Refining a helical minibinder against a restriction endonuclease

The target was a restriction endonuclease from Microcella alkaliphila, possibly a single domain of it: MTASAATGLAVAALVGALSTLRPTYTNEADLQRAIADHLTERGYTVQREVELSGADRIDIYLPVLRFGIEVKIKGNLSTVERQLTRYAASPAIDALILVTTRASHTRIPHTINDIPVAVHPLLEAGL

The starting design was a 64-residue minibinder: QSKRERRENMTEEEEEERVEQIKQQLRAVAMSEYRVAIAAGGGSGEGISRSLFALALKSQVAQL

Backbone model:
Amino acid sequence: MTASAATGLAVAALVGALSTLRPTYTNEADLQRAIADHLTERGYTVQREVELSGADRIDIYLPVLRFGIEVKIKGNLSTVERQLTRYAASPAIDALILVTTRASHTRIPHTINDIPVAVHPLLEAGL
Amino acid sequence: QSKRERRENMTEEEEEERVEQIKQQLRAVAMSEYRVAIAAGGGSGEGISRSLFALALKSQVAQL
């Protein structure tokens, strides 16, 4: 079994855990907190607002898996993709998960710099 | 393009260690879901959903 295959399973498990989340939120920070609390309850080790490099800060980081989770309720595709590309260059990141309310973000590549990228759309009521 | 900031190849031992770290995290996740399912009661929708997720994950981790 390769580390890449195990990472793939862990991404799928995380997406499964996120699929049971039914958040109520008024802004991005509320959503970030809801996601972090949800994953903590499900047995993940979770850190918030983690600095990857001077200007790069990811919303949620899972240090055991080395997964970055970014949360977006707005923003155009190209801006978000550039942000994820910067994160994918970090040696601390083995996979990226984008949790988004924007359907356009599903067009983000599923691999950036050989890093798996999963896009998890939330289509439920937020604001 | 190569990943300059990452090791291009792990030794077999390093790869096995990484896989084991991932398995241990996923086992913790499966156990946590099982504990929550028991606390919620097997007849609740949340309890059933968490039980199914925990079983599927446990099975998949065993495949690693």
């Amino acid at each position: 079994m390769t580390a890449s295959a195990a990472t793939g399973l862990a991404v799928a498990a995380l997406v499964g855990a996120l699929s049971t989340l039914r958040p109520t939120y008024t802004n991005e920070a509320d959503l970030q907190r809801a996601i972090a609390d949800h994953l903590t309850e499900r047995g993940y080790t979770v850190q918030r607002e983690v600095e990857l490099s001077g200007a790069d800060r990811i919303d949620i980081y899972l240090p055991v898996l080395r997964f970055g989770i970014e949360v977006k309720i707005k923003g155009n595709l190209s801006t978000v993709e550039r942000q994820l590309t910067r994160y994918a260059a970090s040696p601390a990141i083995d996979a990226l998960i984008l949790v988004t309310t924007r359907a356009s973000h599903t067009r983000i590549p599923h691999t950036i710099n050989d890093i798996p990228v999963a896009v998890h759309p939330l289509l439920e009521a937020g604001l | 393009q190569s990943k300059r900031e990452r090791r291009e190849n792990m030794t077999e031992e390093e790869e096995e260690e990484r896989v084991e770290q991932i398995k241990q995290q996923l086992r913790a996740v499966a156990m946590s879901e099982y504990r929550v399912a028991i606390a919620a009661g097997g007849g609740s929708g949340e309890g059933i959903s968490r039980s199914l997720f925990a079983l599927a994950l446990k099975s998949q981790v065993a495949q690693l």

The site combined the target's alanine-rich N-terminal helix, a patch from Glu41 to Thr45, the stretch from Val64 to Arg66, and loops around Asp94 and Asp114. The binder faced it mainly with its second and third helices. All structures and binding outcomes here came from computation, not experiment. Each mutant was built on, and compared with, the best design so far, called the template.

The first mutant changed glutamate 15 to asparagine, glutamine 21 to glutamate, glutamate 33 to phenylalanine and valine 61 to isoleucine. Glu15 had hydrogen-bonded to the backbone of target Ala3, and Glu33 had formed a salt bridge with target Arg42. Gln21 and Val61 only grazed target Val64 and Leu9. The combination was predicted to stabilize the complex and became the template. Asn15 bonded to the backbone of both Met1 and Ala3, while Phe33 packed against target Ala17, Thr20 and Arg42. Either could have helped, but their contributions were not separated.

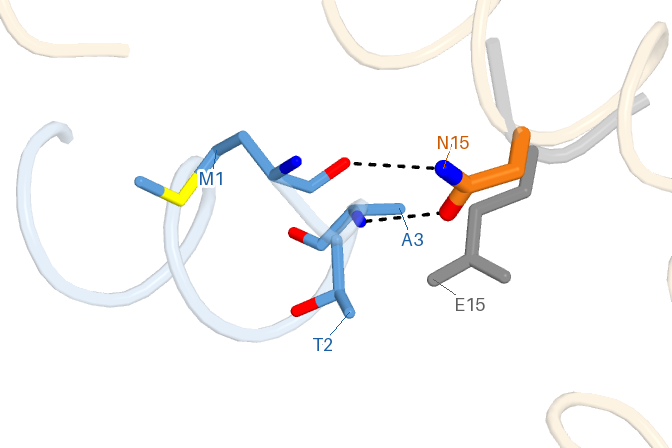
Binder glutamate 15 to asparagine beside target Met1, Thr2 and Ala3, with the old side chain gray, the new one orange and target residues blue. Throughout, dashed lines are the polar contacts of just the one model drawn; the text goes by what most predictions agree on, which may be fewer bonds.

Next, lysine 3 was changed to phenylalanine. In the binder's first helix, Lys3 had hydrogen-bonded to the backbone of target Ala88, Ser90 and Ile93. The mutation was predicted to be neutral and was not kept. The ring lay against target Asp94, Asp114 and Ile115, and binder Arg6 picked up the bond to Ile93, so the new contacts may have offset the lost ones.

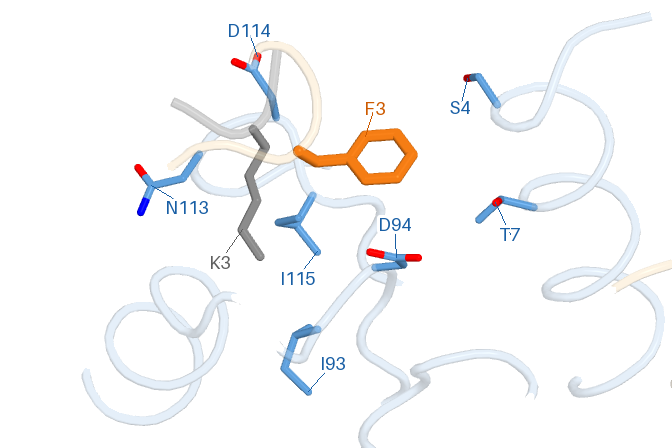
Binder lysine 3 to phenylalanine near target Ile93, Asp94, Asp114 and Ile115.

Another mutant combined glutamate 21 to aspartate, isoleucine 22 to leucine, valine 36 to isoleucine and glutamine 60 to methionine. Ile22 had packed on target Ala6 and Leu65, and Gln60 on target Leu9; the other two were peripheral. Computed binding went down sharply, and no reliable bound structure emerged. The fit at position 22 may have depended on side-chain shape, but no single mutation could be blamed.

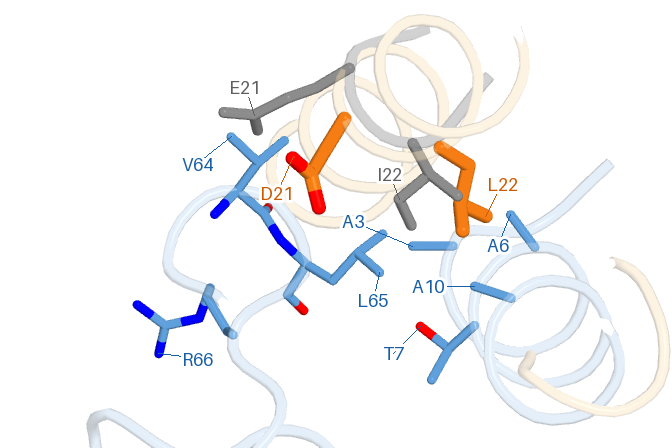
Binder isoleucine 22 to leucine and glutamate 21 to aspartate near target Ala6, Val64 and Leu65.

Changing serine 32 to alanine removed a hydroxyl from a residue that hydrogen-bonded to target Arg42 and the backbone of Glu41. Predicted affinity hardly moved, and the template stood. Ala32 still packed on Arg42, now joined by binder Val36, suggesting that those bonds were dispensable.

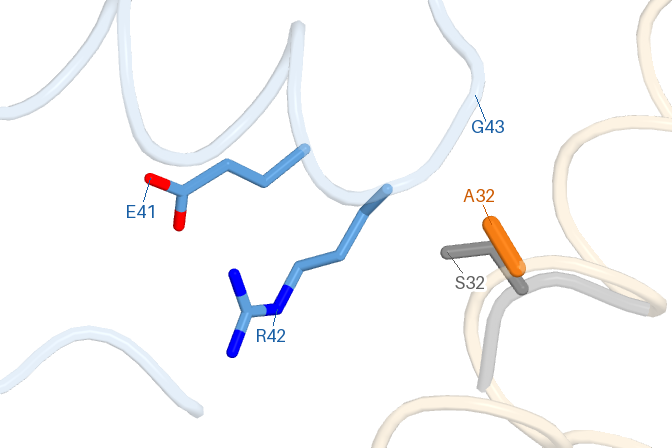
Binder serine 32 to alanine beside target Glu41, Arg42 and Gly43.

The next mutant carried arginine 7 to lysine, arginine 18 to leucine, glutamine 25 to glutamate and leucine 64 to phenylalanine. Arg18 had formed a salt bridge with target Asp94 and bonded to the backbone of Val64 and Leu65. Arg7 had bonded to the target backbone at Asp114, and Gln25 at Gly43 and Thr45, while Leu64 covered target Met1, Ala6 and Leu9. By the model, this mutant was far less likely to bind, and its position on the target was uncertain. Leucine and glutamate lack side-chain hydrogen-bond donors, so several polar links were probably lost together.

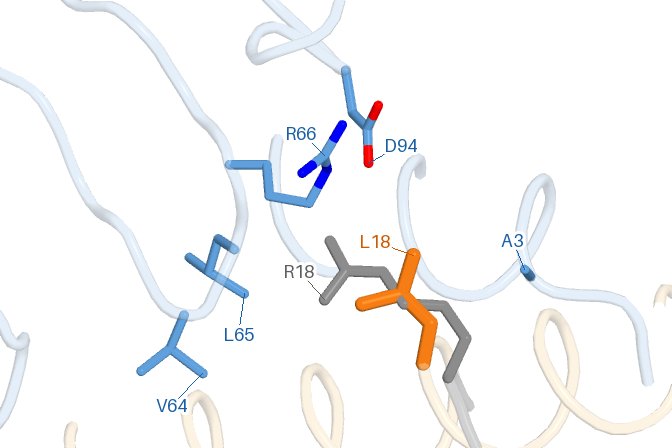
Binder arginine 18 to leucine near target Val64, Leu65, Arg66 and Asp94.

Arginine 18 to leucine was then combined with asparagine 15 to alanine, glutamate 21 to aspartate and leucine 57 to tyrosine. Besides Arg18's network, this involved Asn15's bonds to the target's N-terminus, Glu21's glancing contact with target Val64, and Leu57's packing on target Ala13. The set was predicted to be strongly deleterious, with no dependable binding mode. Lost hydrogen bonds or the bulk of tyrosine could have been responsible.

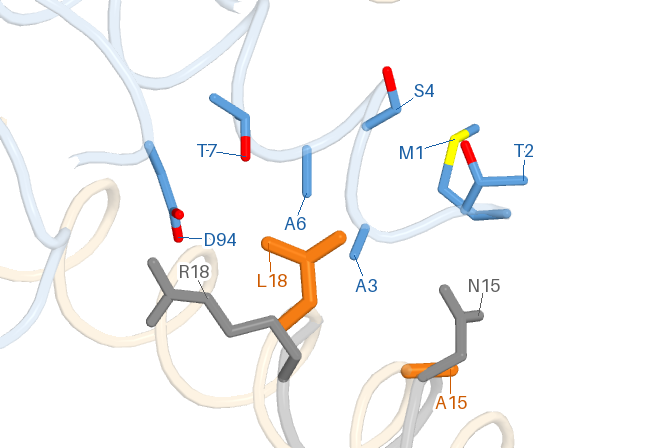
Binder arginine 18 to leucine and asparagine 15 to alanine near target Met1, Ala3 and Asp94.

A further mutant changed isoleucine 22 to alanine, alanine 28 to leucine, glutamine 60 to tyrosine and glutamine 63 to glycine. Ile22 and Gln60 had rested against the target's first helix, whereas Ala28 brushed target Arg42 and Gly43, and Gln63 target Met1. These mutations were expected to reduce affinity greatly, and the complex could not be modelled with confidence. A cavity over target Ala6 and Leu65 was one plausible cause among several.

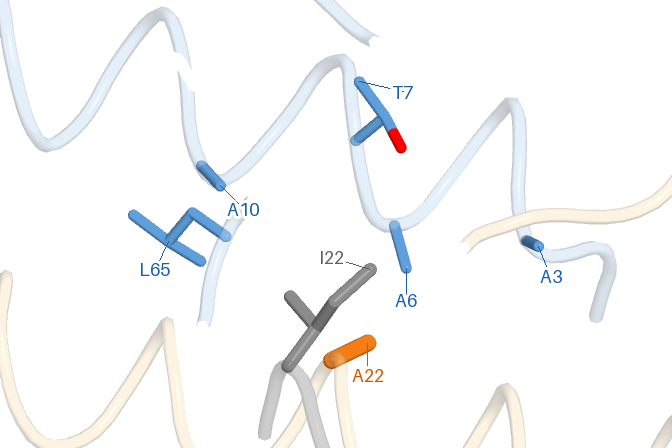
Binder isoleucine 22 to alanine near target Ala6, Ala10 and Leu65.

Serine 32 to glycine removed the whole side chain that had engaged target Glu41 and Arg42. Computed binding stayed about level, so serine remained. Gly32 made only faint contact, while binder Val36 again moved against Arg42. As with alanine, the serine appeared to contribute little.

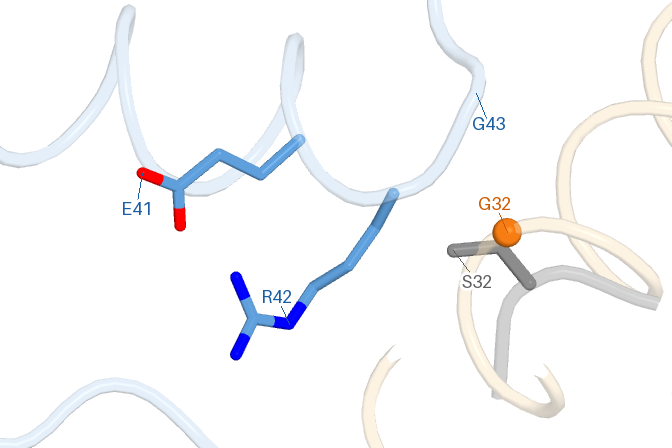
Binder serine 32 to glycine beside target Glu41, Arg42 and Gly43.

One helical turn along, valine 36 was changed to leucine. In the template, the valine had scarcely reached target Arg42. This mutation was predicted to stabilize the complex substantially, and the mutant became the new template. Leu36 packed on Arg42, and binder Ser32 traded its earlier bonds for one to the backbone of target Gly43. Arginine has a long hydrocarbon stem, which the longer leucine probably covered better. Leucine also suits a helix better than the beta-branched valine.

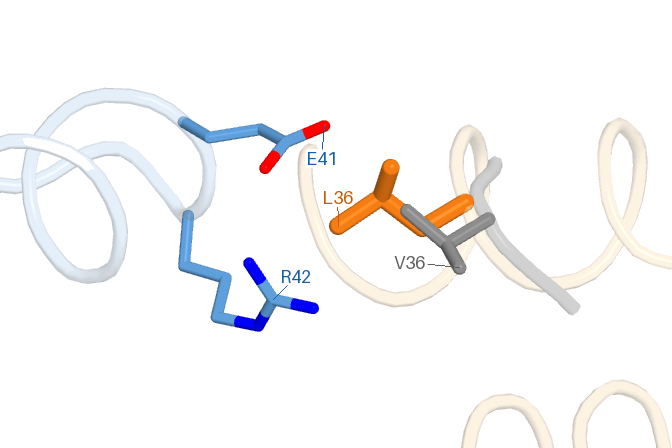
Binder valine 36 to leucine beside target Glu41 and Arg42.

This template received glutamate 21 to methionine, leucine 26 to alanine, arginine 35 to leucine and glutamine 63 to leucine. Only Leu26 had been well packed, on target Leu9 and Ala10; the others lightly touched target Val64, Glu41 and Met1, respectively. Computed binding fell steeply. Leu63 gained contacts with target Ala6 and Leu9, but Ala26 and Leu35 made no lasting contact. A gap at position 26 was the likeliest explanation, although it was not tested alone.

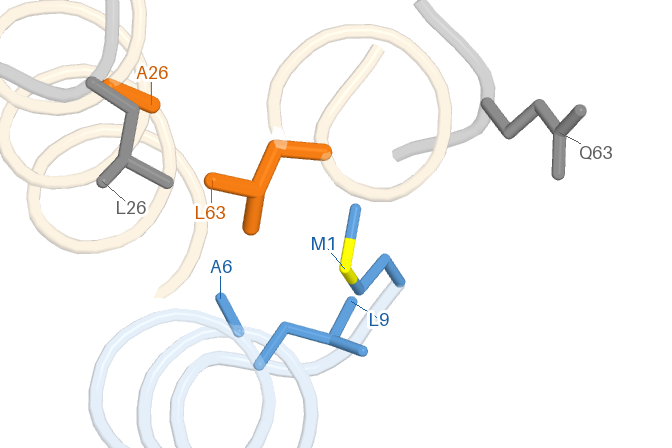
Binder glutamine 63 to leucine and leucine 26 to alanine near target Met1, Ala6 and Leu9.

In the third helix, glutamine 60 was changed to glycine, deleting a side chain that lay on target Leu9. The predicted effect was neutral, and the template was retained. Gly60 barely met Leu9, but binder Leu26 and Leu64 still covered it, perhaps making the glutamine redundant.

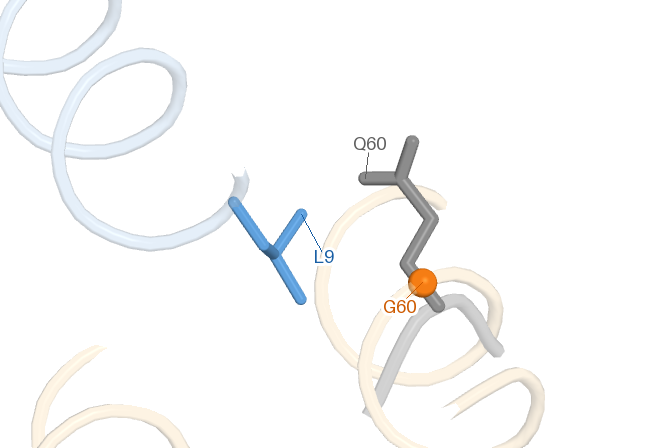
Binder glutamine 60 to glycine beside target Leu9.

Phenylalanine 33, which now spanned target Ala17 and Arg42, was changed to leucine. The mutation was expected to reduce affinity. Leu33 lost Ala17 and only skimmed Arg42, and binder Leu57 lost its contact with target Ala13. Hydrophobicity alone seemed insufficient without the reach and flat face of the ring.

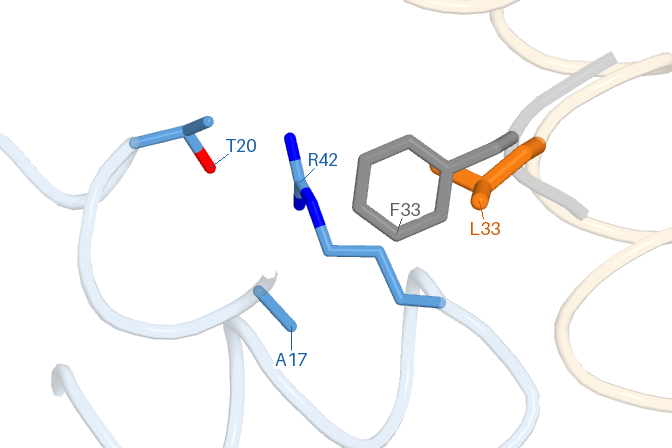
Binder phenylalanine 33 to leucine near target Ala17, Thr20 and Arg42.

Lysine 3 to phenylalanine was repeated on the current template, where the lysine still bonded to the backbone of target Ala88, Ser90 and Ile93. Once more, computed binding was essentially unchanged and lysine stayed. The ring settled on target Asp94, Asp114 and Ile115, and binder Arg6 apparently compensated as before.

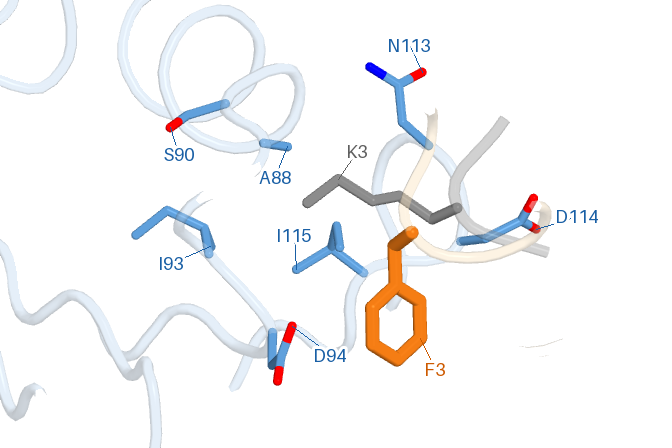
Binder lysine 3 to phenylalanine near target Ala88, Ser90, Ile93 and Ile115.

The following mutant joined arginine 6 to histidine, arginine 18 to leucine, leucine 26 to isoleucine and arginine 35 to histidine. Arg6 and Arg35 had merely skirted target Pro91 and Glu41, whereas Arg18 held target Asp94 and Leu26 covered target Leu9 and Ala10. The set was predicted to destabilize the complex severely, leaving no trustworthy structure. Every mutant containing Leu18 had fared this way, which implicated the loss of Arg18, though always alongside other mutations.

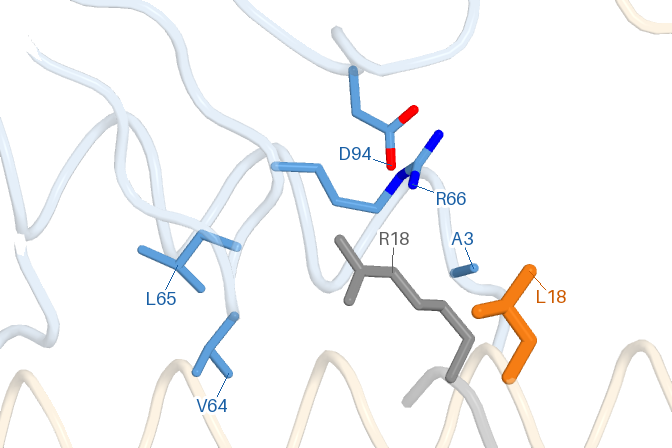
Binder arginine 18 to leucine near target Ala3, Val64, Leu65 and Asp94.

Phenylalanine 33 to aspartate put a negative charge in place of the ring lying on target Ala17 and Arg42. The model made this mutant much less likely to bind. Asp33 did form a salt bridge with Arg42, but the Ala17 contact disappeared, as did binder Leu36's packing on Arg42. Together with the leucine mutant, this suggested that broad packing here was worth more than an exposed ion pair, which must compete with water.

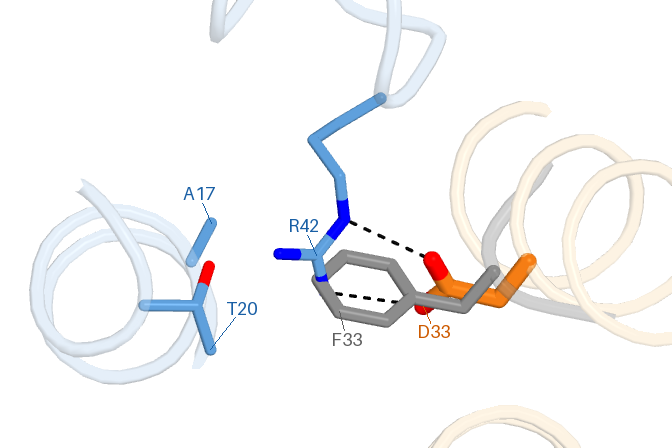
Binder phenylalanine 33 to aspartate near target Ala17, Thr20 and Arg42.

Serine 32 to alanine was also revisited, now that the serine bonded to the backbone of target Gly43. It was predicted to be neutral and was not adopted. Ala32 kept the packing on target Arg42, so this hydrogen bond too appeared to matter little.

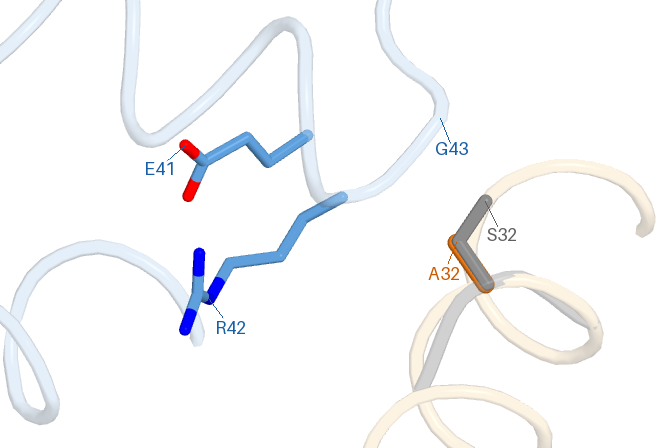
Binder serine 32 to alanine near target Glu41, Arg42 and Gly43.

Asparagine 15 to phenylalanine replaced the residue that packed on target Thr2 and bonded to the backbone of Met1 and Ala3. This was expected to reduce affinity drastically, and no convincing bound arrangement was found. Unlike asparagine or the original glutamate, the ring could not hydrogen-bond to that backbone, and it may also have crowded it.

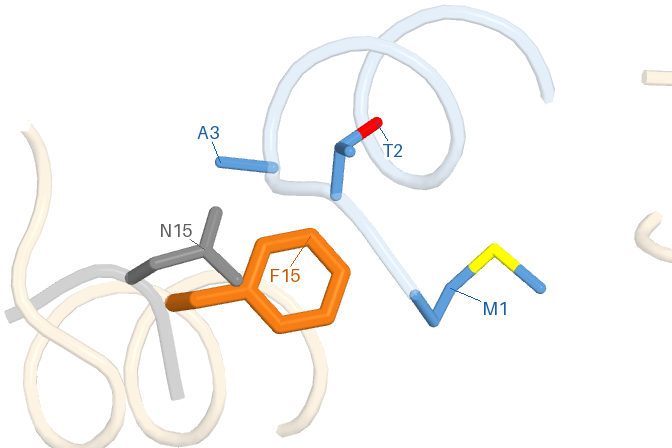
Binder asparagine 15 to phenylalanine beside target Met1, Thr2 and Ala3.

The best design was therefore the template carrying Asn15, Glu21, Phe33, Leu36 and Ile61. It had a confidently modelled interface and was predicted to bind far better than the starting design: QSKRERRENMTEEENEERVEEIKQQLRAVAMSFYRLAIAAGGGSGEGISRSLFALALKSQIAQL

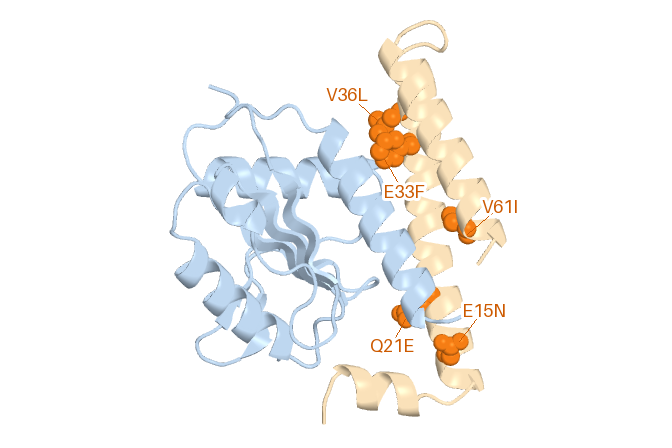
The final complex, with the target pale blue, the binder pale orange and side chains that differ from the start as orange spheres.

Overall, the predictions favored covering target Arg42 with large nonpolar side chains: an aromatic ring at binder position 33, also reaching target Ala17, and leucine at 36. They favored a hydrogen-bonding residue such as asparagine at 15, facing the target's N-terminal backbone. On less direct evidence, they also favored keeping binder Arg18 against target Asp94, and binder Ile22 and Leu26 against the target's first helix. Binder positions 3, 32 and 60 tolerated the single mutations tried. The predictions argued against a bulky ring at 15, a smaller or acidic residue at 33, and combinations that stripped Arg18 or shrank the side chain at 22 or 26.